# Mutations at a nanobody–phosphatase interface

The target is a protein phosphatase from Gammaproteobacteria, or possibly one domain of it. The site consists mostly of helix and loop residues.

Target sequence: MSETQAQLRITGHTDTGRRREHNQDHIGFDQELGIAVLADGMGGHKAGEVAAHMAVKFVLEKLQKLVLQETSVSITGSQLLEFVSNTISSSNTEIFRAQEKEEAYRSMGTTIVAALVVGSQVYVGHVGDSRLYLYRNRTVKRLTKDHSLVQDLIDRGFYTEREARGANVGHVVTRAMGTKLDVDVDTAEESLLPYDLLMLCSDGLTDMVSDWQIAETIDENIADLDLAAKKLIALANLNGGKDNISVILMQT

Starting nanobody: QVQLQESGGGLVQAGGSLRLSCAASGYTGIIYFMGWYRQAPGKEREFVAAIFINGNTHYADSVKGRFTISRDNAKNTVYLQMNSLKPEDTAVYYCAALIDEPRGPEDYWGQGTQVTVSS

Co-folded model of the target and the binder:
């Protein structure tokens, strides 16, 4: 019975923003299979959109194949998480090797955040500073840690969180897809409750819109997931639209 | 092998100045962060000053206005100019860096250099 109740609702939107000429973000999702993937193409080089497209396409297709194959075979949650991680690692290697073949792609890179929902669990893999949030009880909780200079300084004990708030460290990503042959993929697993909402997003949203504004916008539009996503993008643009803006919402 | 080589420590009277240097060598990746920490006897190591890859600087409140961090990109060397020194600045000063490696950023520390400020 629970297998026939996977009526997950997914919507996704991406926008160039007000300041950029091109959108280097890419999104992909599969509502029937419970998959969402978001990538933020990186750099002042124009190849970032190629990297983001490659990442989303590779990971979405591999996860789709996994889920369809596993409908006839038992698989554990730890195996699902491992598959998500390995798929992202393989995508990284593909992007890195594409640079060896084309000078125009040199230094292309992207973030990635991927979510796979199976039953009442979400399996997450990510590289970079694109994020996954859980909306529950009218608040948002970030389930991912940014691979950013400021977060690395905190995690390694160079700064306390207080010191980090007082520092102008800059917006620096310290781990990305495609820049090295290998990359460490961070993973997470979370139990979902009925009506939980997951949000994948690029930093174009979170740089312009606070967590409480995100929670408020979701709460006010909880009955219309597509409108909620559009309003989040509209709010980011109202607040400056400094970067490409991408959002995927998944509701159980 | 990544090495951080500190120099410039010593004994100075209160109100005096010292300039510390930290040269980084043996790295292949990007240096995200270089900074100075200090540890006085019986106390925990504390942050002093840092310079980030984007050129921005950050100082502990206790040293603002007296210490200046700077970087010579040609020599991959970071300097800490310490003016108006006080006895409470007495500590071992450590250079630290966050440097990109094949499997992600890693932290590196120098051996430390003693700074002693006499009253």

All structures and outcomes described here come from computation rather than measurement. Numbering is sequential along each chain and follows no antibody scheme.

Initially, the binder's CDR2 lies against target Tyr159 and the Ala167–Val169 loop, while CDR3 meets target Arg156, Lys180, Asp182 and Asp184. CDR1, CDR3 and framework residues surround target Phe158. Each round mutates the reference, meaning the best design so far.

## The interface edge

Round 1. Introducing I30P+G104I gives looser predicted binding. Binder Ile30 has no lasting target contact and Gly104 only grazes target Lys180, yet the variant cannot be placed reliably. Lost contacts do not explain this, though both mutations may restrict loop shape. The starting design remains the reference.

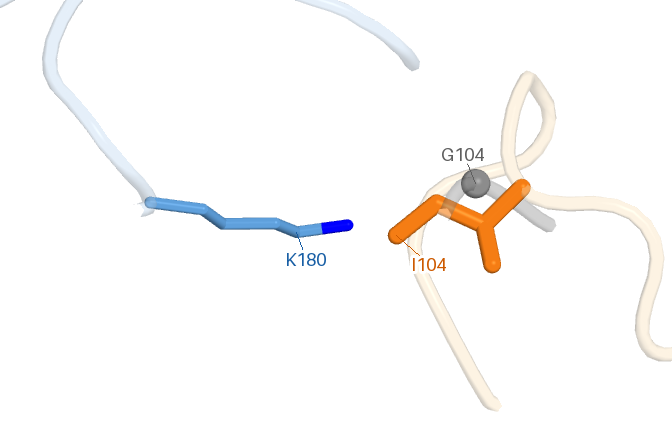
G104I is overlaid on the reference pose near target Lys180, with the old residue gray, the new orange and the target blue. In every panel, a dashed line is a polar contact in that particular model; the description keeps to bonds found in a majority of the models.

## CDR1, CDR2 and the surface around target Tyr159

Round 2. For F52Y+H58D, the computed verdict is strong stabilization of binding. Binder Tyr52 gives up the phenylalanine's packing on target Leu153 and Ala167, but hydrogen-bonds to Tyr159, as binder His58 previously did. Binder Asp58 bonds to the side chain and backbone of target Asn168, which also gains a bond from the binder's Thr57 backbone. This polar network plausibly outweighs the lost salt bridge between binder Arg103 and target Asp182. Both mutations enter the reference.

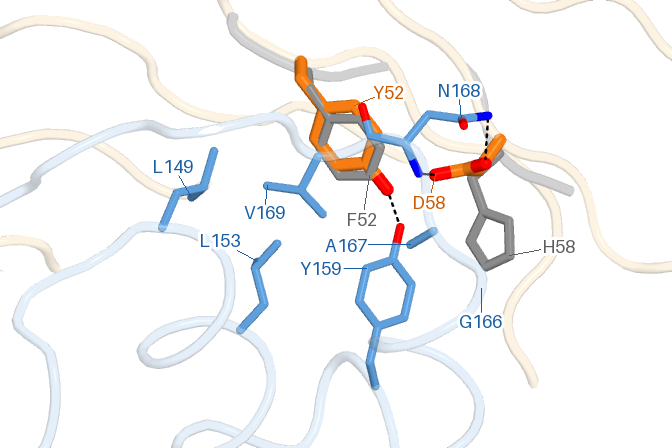
F52Y+H58D is shown with target Tyr159, Ala167, Asn168 and Val169.

Round 3. In this binder, I53W+R103S is predicted to impair binding severely. Binder Trp53 rests against target Val172 as isoleucine did, while Ser103 loses the arginine's salt bridge to target Asp184. Binder Tyr32 also releases target Val172 and Thr174, and binder Asn54 loses its bond to target Val169. Either added bulk or lost charge could be responsible, and neither mutation is kept.

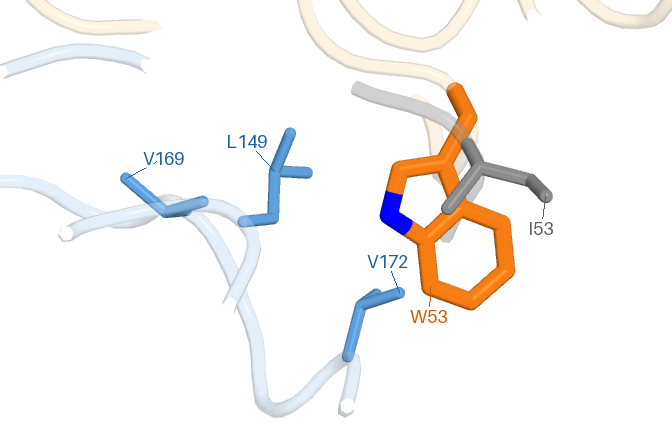
I53W is shown with target Leu149, Val169 and Val172.

Round 4. Engineered into the reference, F33T+Y52I greatly loosens modelled binding and is dropped. Binder Phe33 had packed against target Leu153 and Phe158, and Tyr52 against target Tyr159, Asn168 and Val169. No dependable pose emerges, perhaps because smaller, branched side chains cannot cover these surfaces.

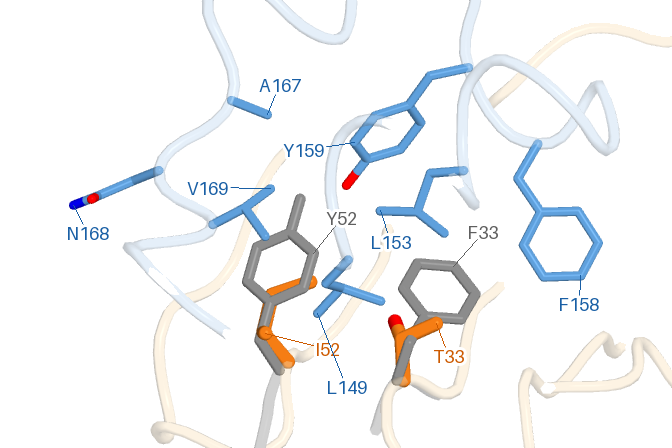
F33T+Y52I is shown with target Leu153, Phe158 and Tyr159.

Round 5. According to the model, Y52I+D58Y sharply decreases binding. The pair removes the side chains that hydrogen-bond to target Tyr159 and Asn168, which may explain why the variant's placement is uncertain. The reference stands.

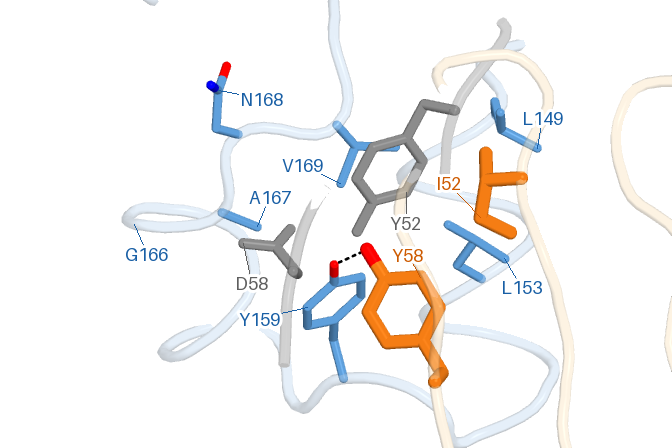
Y52I+D58Y is shown with target Tyr159, Ala167 and Asn168.

Round 6. If we introduce F33I+Y52W, we see much looser predicted binding. No reliable complex results, and the pair is discarded. Hydrophobicity alone seems insufficient near target Phe158 and Tyr159: isoleucine lacks the flat ring of binder Phe33, and tryptophan is larger than Tyr52 and lacks its hydroxyl.

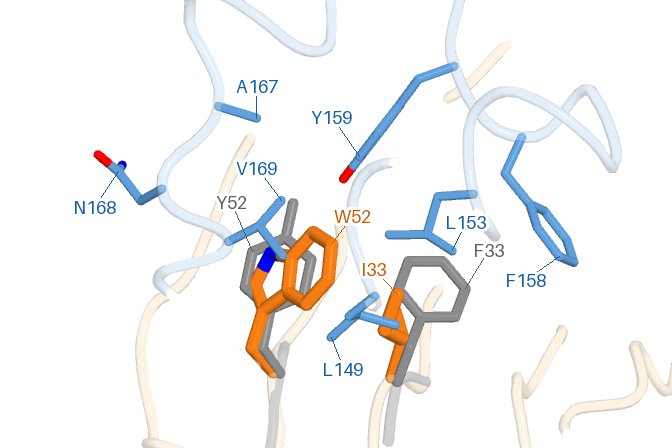
F33I+Y52W is overlaid on the reference pose beside target Leu153, Phe158 and Tyr159.

Round 7. The computed verdict on F33D+E101D is strong destabilization of binding. Binder Phe33 had covered target Leu153 and Phe158, and the Glu101 backbone had bonded to target Lys180. The variant has no trustworthy pose and is not kept. Burying a carboxylate against nonpolar residues is a likely cost, although E101D may contribute.

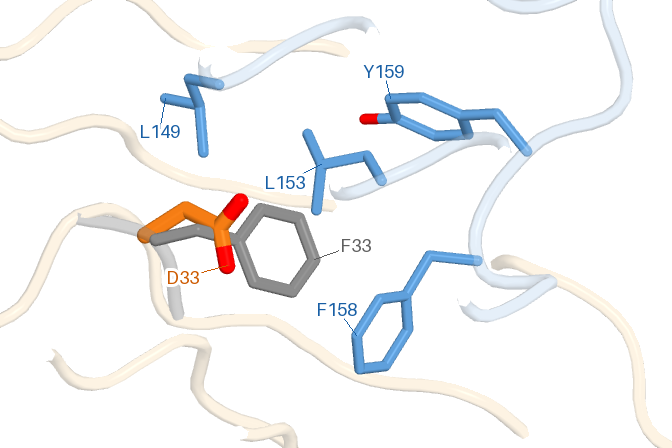
F33D is overlaid on the reference pose near target Leu149, Leu153 and Phe158.

## CDR3 near target Arg156 and Lys180

Round 8. Once introduced, L98H+G104K is expected to impair binding greatly. Binder His98 keeps the leucine's packing on target Arg156 and adds a hydrogen bond to Asp152, while binder Lys104 finds no steady partner. Elsewhere, binder Thr57 and Asp58 lose bonds to target Asn168, and binder Glu101 to target Lys180. These losses may outweigh the local gain, and the reference is unchanged.

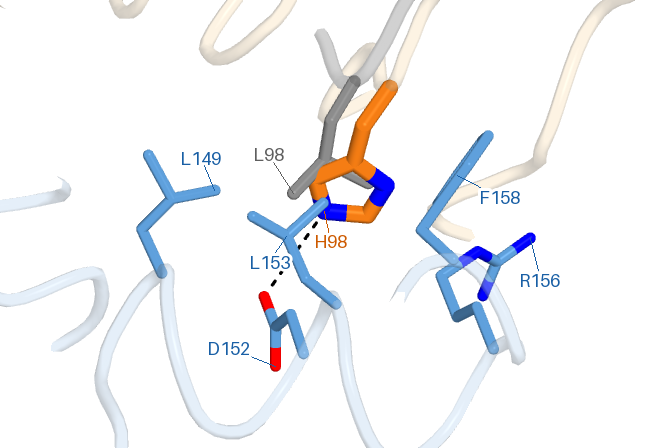
L98H is shown with target Asp152, Leu153 and Arg156.

Round 9. Built into the reference, E101Y+P102D roughly preserves predicted binding. Binder position 101 loses its backbone bond to target Lys180, and Asp102 only brushes that lysine, as proline did. The bond therefore appears dispensable, but without a clear gain the pair is not adopted.

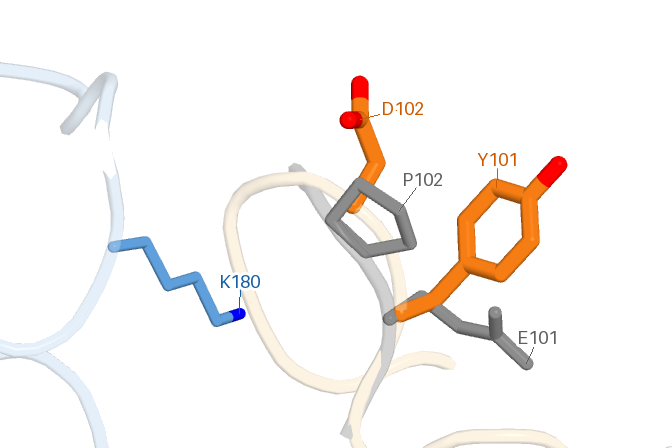
E101Y+P102D is shown with target Lys180.

Round 10. In the structural model, A96Y+G104Q greatly decreases binding and is set aside. Binder Ala96 had sat directly against target Phe158, with Gly104 close to target Lys180. The variant cannot be positioned with confidence, possibly because tyrosine crowds a space suited to a methyl group.

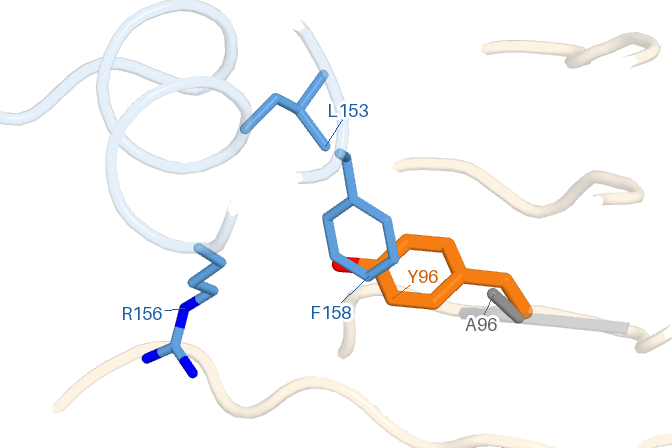
A96Y is overlaid on the reference pose beside target Leu153, Arg156 and Phe158.

## The CDR2 and CDR3 contact surfaces

Round 11. Introducing A50I+L98Q gives far looser computed binding, so the reference stays. Binder Ala50 had lightly touched target Tyr159, and Leu98 had leaned on target Arg156. With no credible pose for the variant, crowding at 50 and added polarity at 98 remain conjectures.

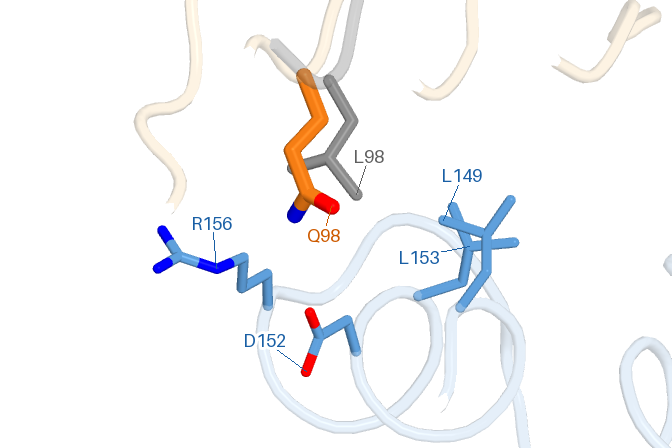
L98Q is shown with target Asp152, Leu153 and Arg156.

Round 12. For Y52F+T57I, the prediction is destabilized binding. Binder Phe52 keeps the ring packing but cannot hydrogen-bond to target Tyr159, and binder Ile57 loses the backbone bond to target Asn168. Binder Asp58 switches from Asn168 to Tyr159, suggesting that the Tyr52 hydroxyl and Thr57 may help organize one shared network. Both are retained.

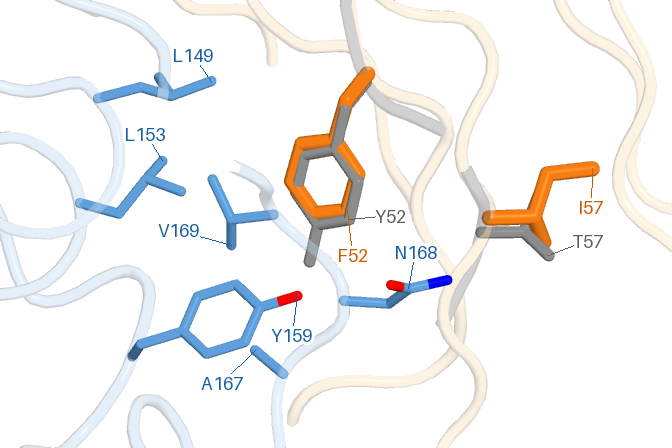
Y52F+T57I is shown with target Tyr159, Asn168 and Val169.

Round 13. Placed in this binder, A97E+G104Y severely impairs modelled binding and is rejected. Binder Ala97 had no stable target contact and Gly104 scarcely reached target Lys180, so contacts do not explain the variant's uncertain placement. A disturbed CDR3 conformation is one possibility.

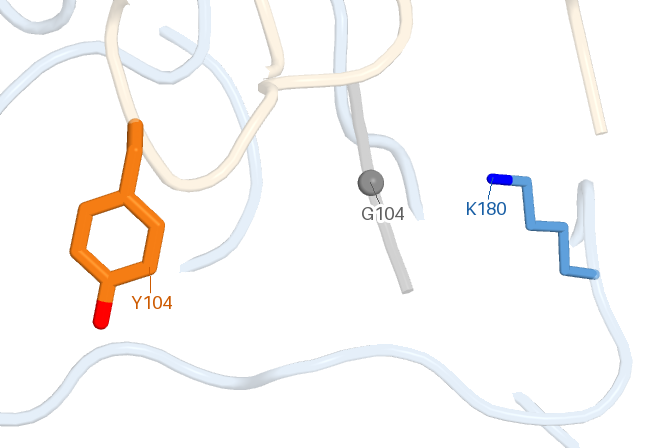
G104Y is overlaid on the reference pose near target Lys180.

Round 14. Engineered into the reference, D58E+E101R greatly loosens predicted binding and is not carried forward. Binder Glu58 still bonds to the backbone of target Asn168 but no longer to its side chain, perhaps because it is too long. Binder Arg101 keeps the backbone bond to target Lys180. However, binder Thr57 loses its bond to target Asn168, and Glu106 its salt bridge to target Arg156, so either loop could be at fault.

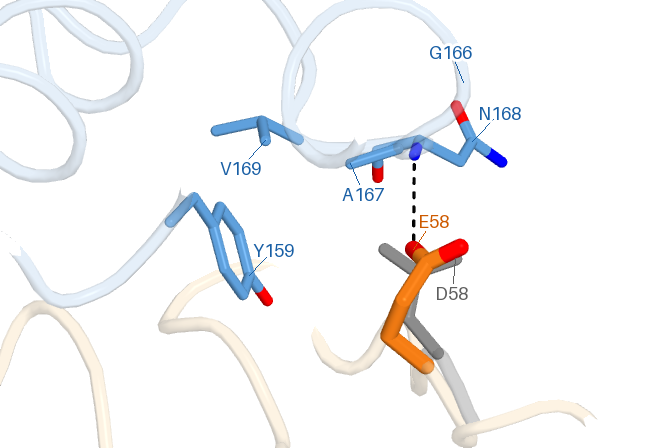
D58E is shown with target Tyr159, Ala167 and Asn168.

Round 15. According to the model, G104R+D107G increases binding. Where glycine only skimmed target Lys180, binder Arg104 forms salt bridges with target Asp184 and Asp186 and packs against Arg175. Binder Gly107 forfeits the aspartate's salt bridge to target Arg156 and its packing on Phe158. Binder Leu98 shifts from target Arg156 to Leu153 and Phe158, and binder Arg103 regains target Asp182. Pairing with the acidic patch plausibly offsets the nearby positive charges of target Arg156 and Arg175, though neither mutation is tested alone. Both join the reference.

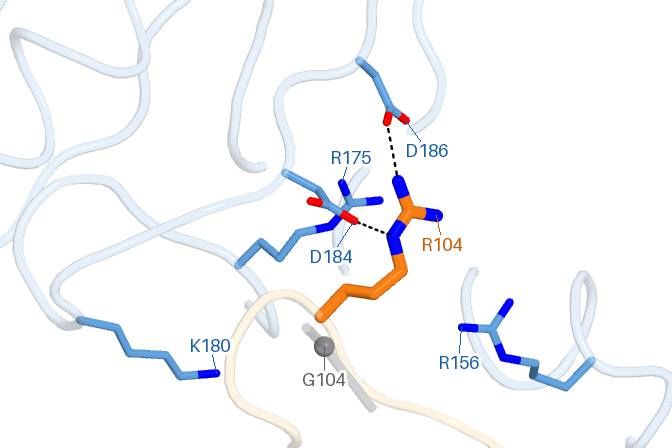
G104R is shown with target Arg156, Arg175, Asp184 and Asp186.

Round 16. If we introduce A96G+G107L, predicted binding becomes much looser. Binder Leu107 packs against target Arg156, which glycine hardly reached, but binder positions 96 and 98 both lose target Phe158. New packing by binder Phe47, Tyr52 and Ile53 apparently fails to compensate, and the reference holds.

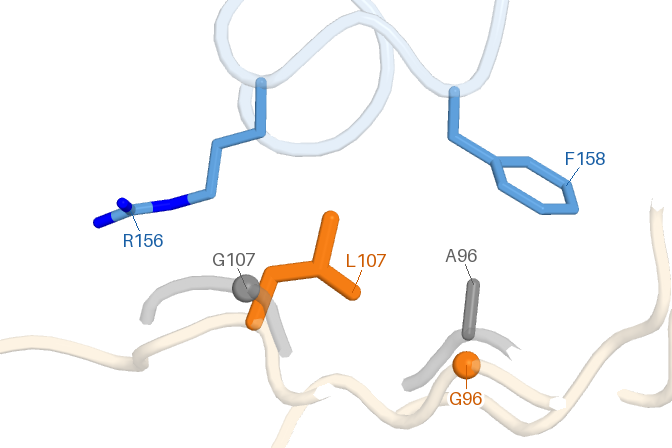
A96G+G107L is shown with target Arg156 and Phe158.

## The whole interface

The best design carries F52Y+H58D+G104R+D107G. Its interface is modelled with confidence, and its predicted binding is far better than at the start.

Final sequence: QVQLQESGGGLVQAGGSLRLSCAASGYTGIIYFMGWYRQAPGKEREFVAAIYINGNTDYADSVKGRFTISRDNAKNTVYLQMNSLKPEDTAVYYCAALIDEPRRPEGYWGQGTQVTVSS

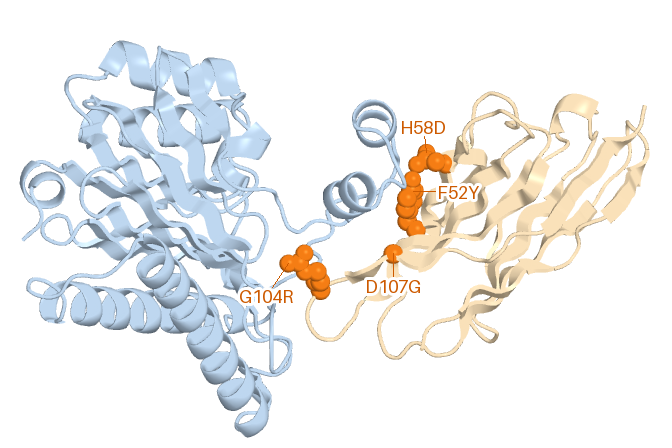
The final complex shows the target in pale blue, the binder in pale orange and the mutated side chains as orange spheres.

Because mutations come in pairs, preferences at single positions are inferences. Around target Leu153 and Phe158, the predictions favor close nonpolar packing from the binder: aromatic Phe33, small Ala96 and aliphatic Leu98, supported by framework Tyr37 and Trp109. At target Tyr159 and Asn168, they favor a hydroxyl-bearing ring at binder position 52 and a short carboxylate at 58, with Thr57 retained. Opposite target Asp182, Asp184 and Asp186, they favor binder arginines at 103 and 104, accompanied by Gly107, while binder Glu106 pairs with target Arg156.

Binder positions 101 and 102 tolerate some change. The predictions disfavor replacing the ring at 33, resizing residues 52, 58 or 96, placing polar side chains at 98, and gaining new contacts at the expense of those with target Phe158 or Asn168.